# Designing a minibinder against a Nocardioides GerMN domain-containing protein

The binder covers a face of exposed strands, bordered by loops and helices, on a GerMN domain-containing protein from Nocardioides. This surface mixes nonpolar patches with acidic and basic side chains. The binder has 67 residues, forming two helices joined by a tyrosine-rich loop.

Target sequence: MRWTGGVLALAIAFALMTGCRPGGDDPKASYDPVPDDDLYAEIADLDGVTKVKIRFVEGFARTNNYGGEIVVAAPERALEVLDRAIAILWQGREGALADLIVLGPDNQLLKYTSDLGLRKPADYEERYGPQPGTGEPPEGSVGQPL

Starting binder: DIKKIIKFLLKIVDIMEKILHKIYVMYVQNNGDYDYYYYYDDNDIVFNIYVNMIAFLRDIRYILESL

This is the structural model for those sequences.
Amino acid sequence: MRWTGGVLALAIAFALMTGCRPGGDDPKASYDPVPDDDLYAEIADLDGVTKVKIRFVEGFARTNNYGGEIVVAAPERALEVLDRAIAILWQGREGALADLIVLGPDNQLLKYTSDLGLRKPADYEERYGPQPGTGEPPEGSVGQPL
Amino acid sequence: DIKKIIKFLLKIVDIMEKILHKIYVMYVQNNGDYDYYYYYDDNDIVFNIYVNMIAFLRDIRYILESL
């Protein structure tokens, strides 16, 4: 047995209490990125999310990417949850995209980021606005692909 | 035609990405009950390899789309 339940609860409480990101080293950024742990906690707080396992990854051509999985209780909400999670991650590191899969309660593969039509930075800007956006997907089209 | 070749390569990248997702999901399903609230567990080598391979394919796609 590992620490997952207790660590998740504590991370969520801590993130809510602080409300600000730790010091960054991006002095010319147009905004202050939300810290990774705060982003993951916000995603874990989404209604219907039962597991969050996401890691920041640097690529050889683009340096910023959030990758991993989200588990949802209701398979029919997979795209809605995915859209909300990516909108949250858009508030993170500058230029970071998201490579997520959504799994159901039996760990069955339901959806991926590309199911929303998000492949390149312009797609994210089109859907969520310039970074960091609002942290919310577009009104009236949540979970609907581009 | 260079555009046709790039389009074909992008399809191959998409197929490889979906295969990686399925392999990772098979790994998750075969491990039975597990602790599922990891934000920072570097001990999950399979997860770390998976996310890095997906990021690599994203970079390949980015390069191909820039041509």

All structures and binding effects here are computed predictions, not experimental measurements. Each trial modifies the current lead, initially the starting binder. Target residues are always labelled as such; all others belong to the binder.

## The strand face and its rim

Trial 1 puts histidine in place of Tyr24, phenylalanine in place of Tyr34, proline in place of Phe47 and glutamine in place of Arg61. The originals sit, respectively, by target Glu69 and Ile101, target Lys51, the central strands and target Arg119. Predicted binding is reduced. Gln61 hydrogen-bonds to target Arg119, but Pro47 makes no lasting contact and probably disturbs the second helix.

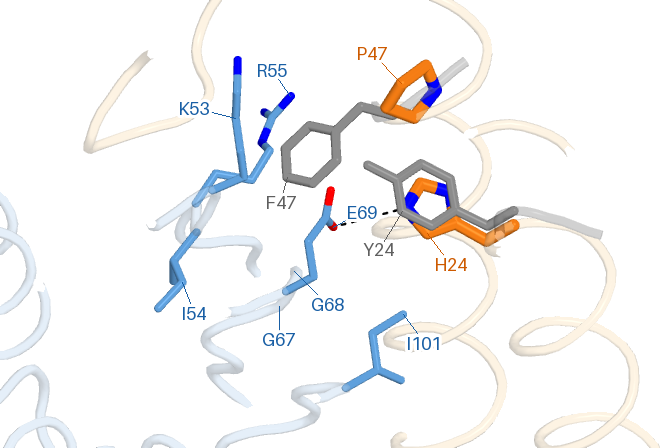
Proline in place of Phe47 and histidine in place of Tyr24 near target Lys53, Arg55 and Glu69, with old side chains gray, new ones orange and target residues blue. In every panel, a dashed line is a polar contact in that particular model; the discussion ignores those that don't recur across predictions.

Trial 2 has aspartate in place of Glu17, phenylalanine in place of Tyr36, leucine in place of Phe47 and valine in place of Ile60. Glu17 lies near target Asp99, Tyr36 grazes the strands, Phe47 covers target Lys53 to Arg55 and Gly68, and Ile60 meets target Phe60. The set is predicted to be harmful. Leu47 misses target Ile54 and Gly68, suggesting that a broad ring suits this patch.

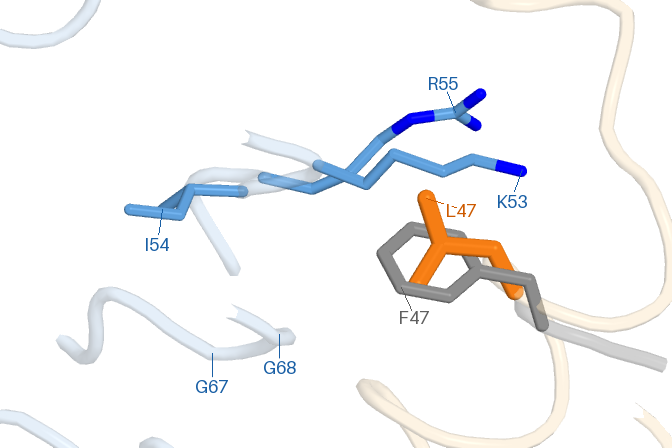
Leucine in place of Phe47, by target Lys53, Ile54, Arg55 and Gly68.

Trial 3 introduces phenylalanine in place of Gln29, serine in place of Tyr38, arginine in place of Tyr39 and histidine in place of Asn52. Gln29 hydrogen-bonds to the backbone of target Asn107, the tyrosines rest on target Lys53, Tyr40 and Val52, and Asn52 makes little contact. Predicted binding is reduced. His52 reaches target Val57, but the other three only skim the surface, a likely net loss.

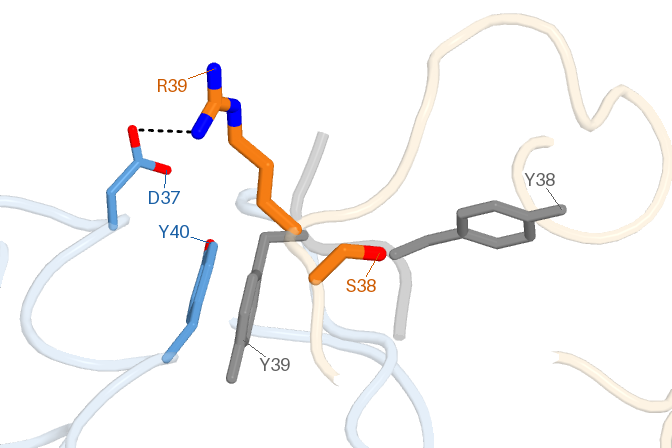
Arginine in place of Tyr39 and serine in place of Tyr38 near target Asp37 and Tyr40, with the old binder overlaid on the new pose.

Trial 4 pairs histidine in place of Tyr24 with arginine in place of Gln29, changing the hydrogen-bond partners of target Glu69 and Asn107. The pair is predicted to be harmful. His24 keeps its bond but leaves target Ile101, while Arg29 bonds to the backbone of target Asp106 instead. Losing glutamine's original bond may contribute.

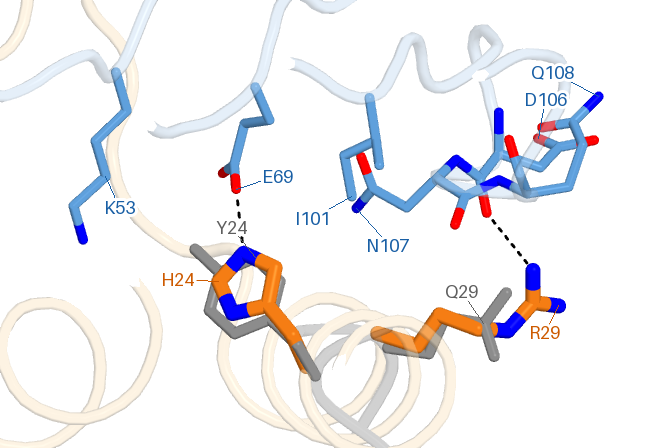
Histidine in place of Tyr24 and arginine in place of Gln29, by target Glu69, Ile101, Asp106 and Asn107.

Trial 5 combines histidine in place of Tyr24, which touches target Glu69 and Ile101, with phenylalanine in place of Ile54, which touches target Asp99. Predicted binding is greatly reduced. His24 retains only the hydrogen bond, and Phe54 still meets target Asp99. These modest changes do not explain so large a drop.

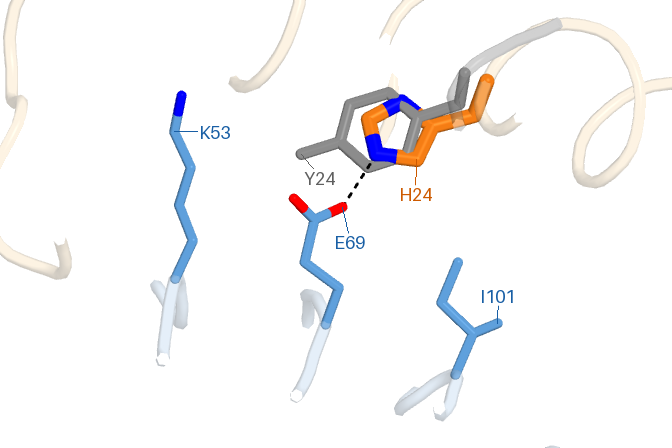
Histidine in place of Tyr24, by target Lys53, Glu69 and Ile101.

Trial 6 tests tyrosine in place of Gln29 and phenylalanine in place of Tyr38, which contact target Asn107 and Lys53 respectively. The result is reduced predicted binding. Both new rings merely brush the target, so the lost backbone hydrogen bond and looser loop packing are plausible causes.

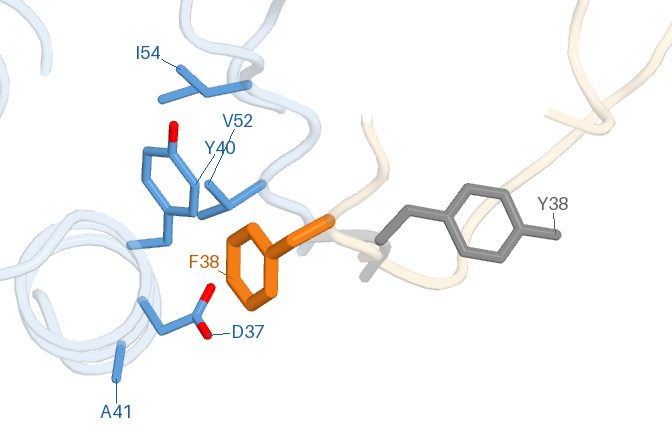
Phenylalanine in place of Tyr38 near target Tyr40, Val52 and Ile54, with the old binder overlaid on the new pose.

## Around target Asp99 and Ile101

Trial 7 puts threonine in place of Val28, valine in place of Tyr36, asparagine in place of Asp44 and phenylalanine in place of Arg58. Val28 touches target Asn107 and Tyr36 grazes the strands, while Asp44 and Arg58 form salt bridges with target Lys53 and Asp99. The combination is predicted to be very harmful. Thr28 hydrogen-bonds to target Asn107, but losing both bridges probably outweighs this.

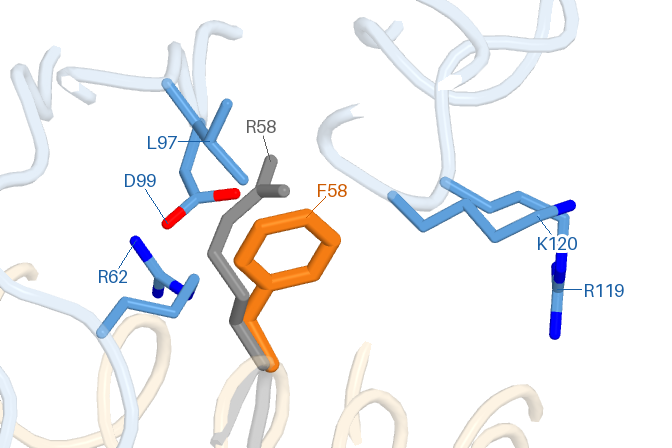
Phenylalanine in place of Arg58 near target Leu97, Asp99 and Arg119, with the old binder overlaid on the new pose.

Trial 8 uses histidine in place of Val28, beside target Asn107, and glutamate in place of Arg58, the partner of target Asp99. Predicted binding is reduced. His28 hydrogen-bonds to target Glu69 and Glu58 pairs with target Arg62. However, Glu58 also brings negative charge close to target Asp99, where repulsion is likely.

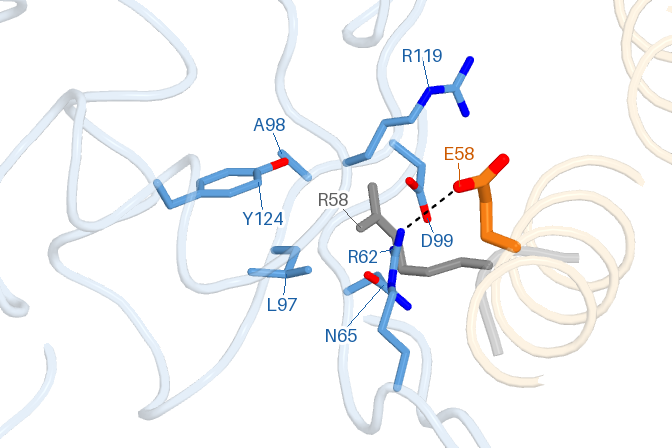
Glutamate in place of Arg58, by target Arg62 and Asp99.

Trial 9 brings valine in place of His21, threonine in place of Tyr37, glutamate in place of Asn52 and methionine in place of Tyr62. His21 lies against target Ile101 and Tyr112; the others make little or no contact. Predicted binding is improved, and all four replacements enter the current lead. Val21 keeps histidine's partners and adds target Leu109, Glu52 forms a salt bridge with target Arg55, and Met62 settles on target Pro121. Nonpolar fit and charge pairing may both help, though no replacement is tested alone.

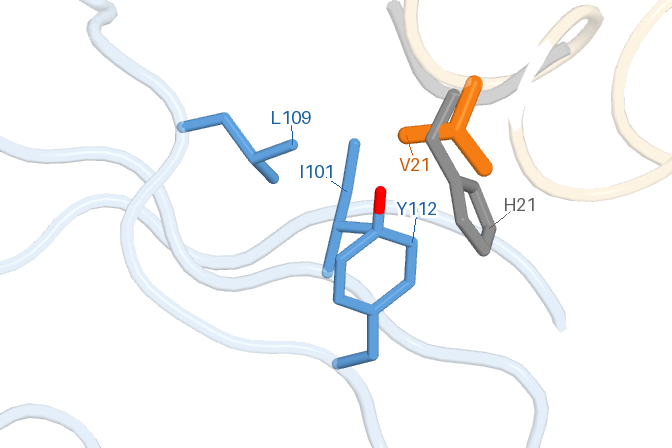
Valine in place of His21, by target Ile101, Leu109 and Tyr112.

## Beneath the binder's second helix

Trial 10 has glutamine in place of Asp44, leucine in place of Tyr50, tyrosine in place of Arg58 and leucine in place of Ile63. Asp44 and Arg58 pair with target Lys53 and Asp99, Tyr50 brushes target Ile101, and Ile63 touches target Phe60. Predicted binding is sharply reduced. Tyr58 meets target Thr63 and Leu97, but both salt bridges vanish and neither Ile60 nor Leu63 holds target Phe60. These losses probably add up.

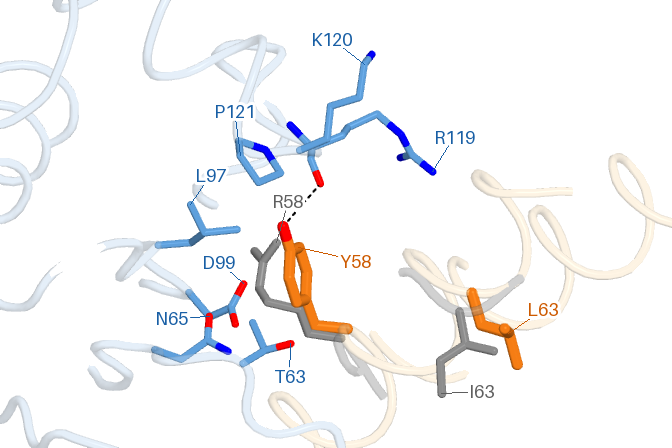
Tyrosine in place of Arg58 and leucine in place of Ile63, with target Thr63, Leu97, Asp99 and Arg119.

Trial 11 introduces tryptophan in place of Tyr36, tyrosine in place of both Val51 and Glu52, and threonine in place of Asp59. In the current lead, Tyr36 lies along target Lys51 to Lys53, Val51 covers target Arg55, Val57 and Gly67, and Glu52 pairs with target Arg55. Asp59 hydrogen-bonds to target Thr63 and the backbone of target Phe60 and Ala61. The set is predicted to be very harmful. No reliable arrangement of the complex emerges, so crowding and lost polar contacts are only guesses at the cause.

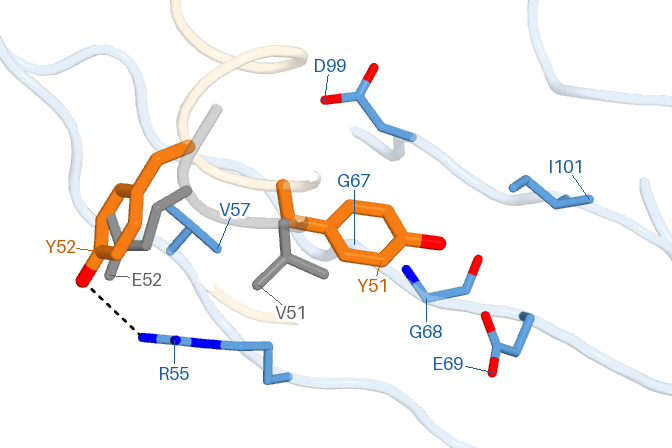
Tyrosine in place of Val51 and of Glu52, with target Arg55, Val57 and Gly67.

Trial 12 tests threonine in place of Tyr34, now only skimming target Lys51 and Lys53, and phenylalanine in place of Ile54, against target Asp99. Predicted binding is essentially unchanged, and the current lead stays. Thr34 has no stable partner, while Phe54 preserves isoleucine's contact. The ring's part in trial 5, if any, apparently depends on the surrounding sequence.

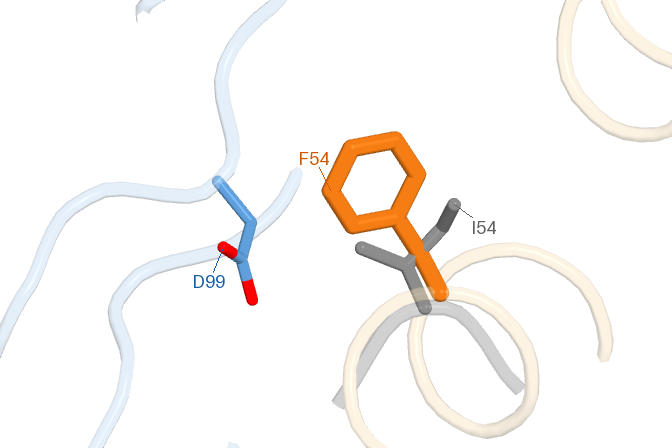
Phenylalanine in place of Ile54, by target Asp99.

Trial 13 puts alanine in place of Tyr39, now without a lasting contact, and tyrosine in place of Val51, over target Arg55, Val57 and Gly67. Together they are predicted to be harmful. Tyr51 hydrogen-bonds to the backbone of target Gly68 but leaves target Val57, and the packing of Phe47 and Arg58 shifts. The ring may be too bulky here.

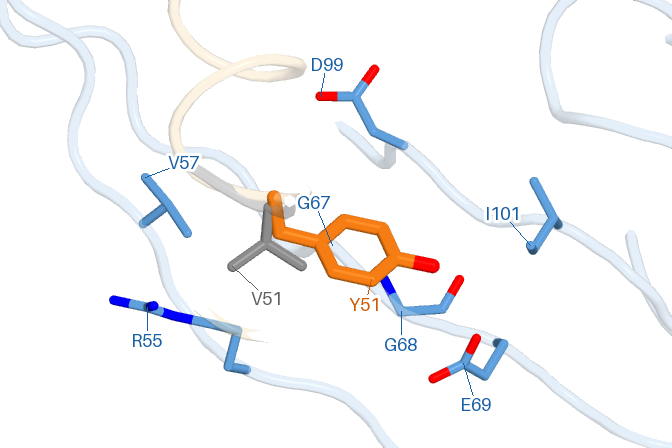
Tyrosine in place of Val51, by target Arg55, Val57, Gly67 and Gly68.

Trial 14 combines glutamine in place of Asp14, methionine in place of Tyr34, leucine in place of Ile54 and threonine in place of Arg58. Asp14 and Tyr34 make only glancing contacts, while Ile54 and Arg58 both engage target Asp99. The set is predicted to be broadly harmless but is not carried forward. Leu54 still touches that aspartate and Thr58 hydrogen-bonds to it, perhaps offsetting the lost salt bridge. New contacts between Arg61 and target Arg119 may also compensate.

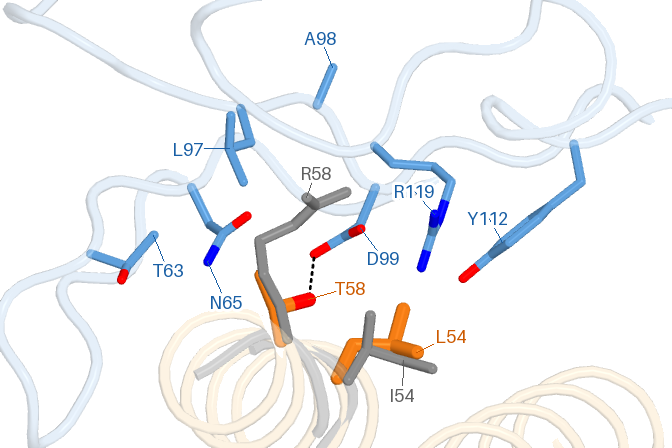
Threonine in place of Arg58 and leucine in place of Ile54, by target Leu97, Asp99 and Arg119.

## The binder's loop and the neighbouring strands

Trial 15 uses aspartate in place of both Tyr36 and Tyr40 of the binder. Tyr36 rests on target Lys51 and Lys53 and shares a backbone hydrogen bond with target Val52; Tyr40 grazes target Arg55. Predicted binding is about unchanged, so the current lead stands. Neither aspartate finds a stable partner, suggesting that these tyrosine contacts are dispensable.

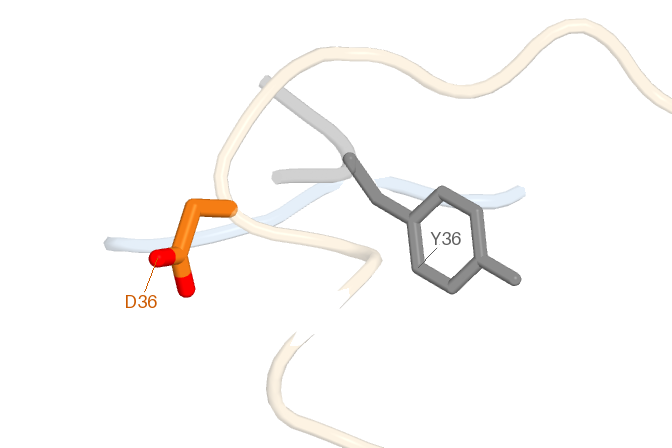
Aspartate in place of Tyr36, with the old binder overlaid on the new pose and no target residue near enough to draw.

Trial 16 pairs histidine in place of Tyr24, which touches target Glu69 and Ile101, with glycine in place of Tyr39, which has no lasting contact. The pair is predicted to be helpful and joins the current lead. His24 keeps the hydrogen bond to target Glu69, Gly39 bonds backbone to backbone with target Ile54, and Tyr34 and Asp35 gain hydrogen bonds to target Glu69 and Lys53. Glycine's flexibility may let the loop settle along the strand, though its effect is not separated from histidine's.

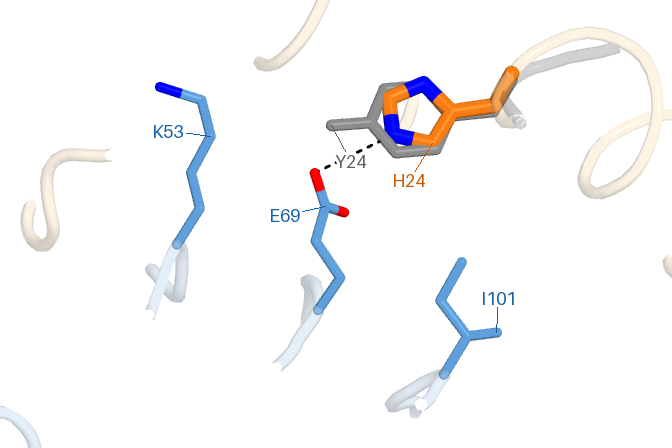
Histidine in place of Tyr24, by target Lys53, Glu69 and Ile101.

## The whole interface

The best design overall comes from trial 16 and carries Val21, His24, Thr37, Gly39, Glu52 and Met62.

Final binder: DIKKIIKFLLKIVDIMEKILVKIHVMYVQNNGDYDYTYGYDDNDIVFNIYVEMIAFLRDIRMILESL

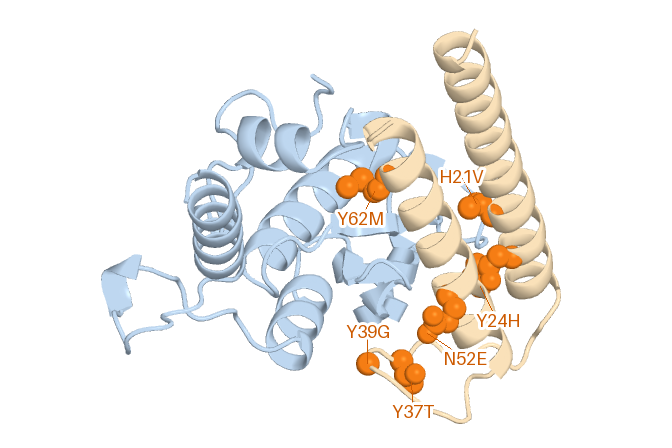
The final complex, with the target pale blue, the binder pale orange and side chains that differ from the start as orange spheres.

The predictions favor close nonpolar packing surrounded by matched polar groups, although grouped replacements make each preference an inference. Over the strands, they favor aromatic Phe47 and compact Val51, with acidic Asp44 and Glu52 facing target Lys53 and Arg55. Position 58 suits a hydrogen-bond donor for target Asp99: arginine, or threonine in the combination tested. Asp59 holds the backbone of the target loop, while nonpolar Phe56, Ile60 and Ile63 surround target Phe60, and Met62 reaches target Pro121.

On the first helix, the favored pattern is a small nonpolar residue at 21, with hydrogen-bonding side chains at 24 and 29 for target Glu69 and Asn107. The binder's loop tolerates several changes and appears to benefit from backbone pairing at Gly39.

The predictions argue against proline or leucine at 47, tyrosine at 51, aromatic or acidic residues at 58, neutral amides at 44, and aromatic residues or arginine at 29.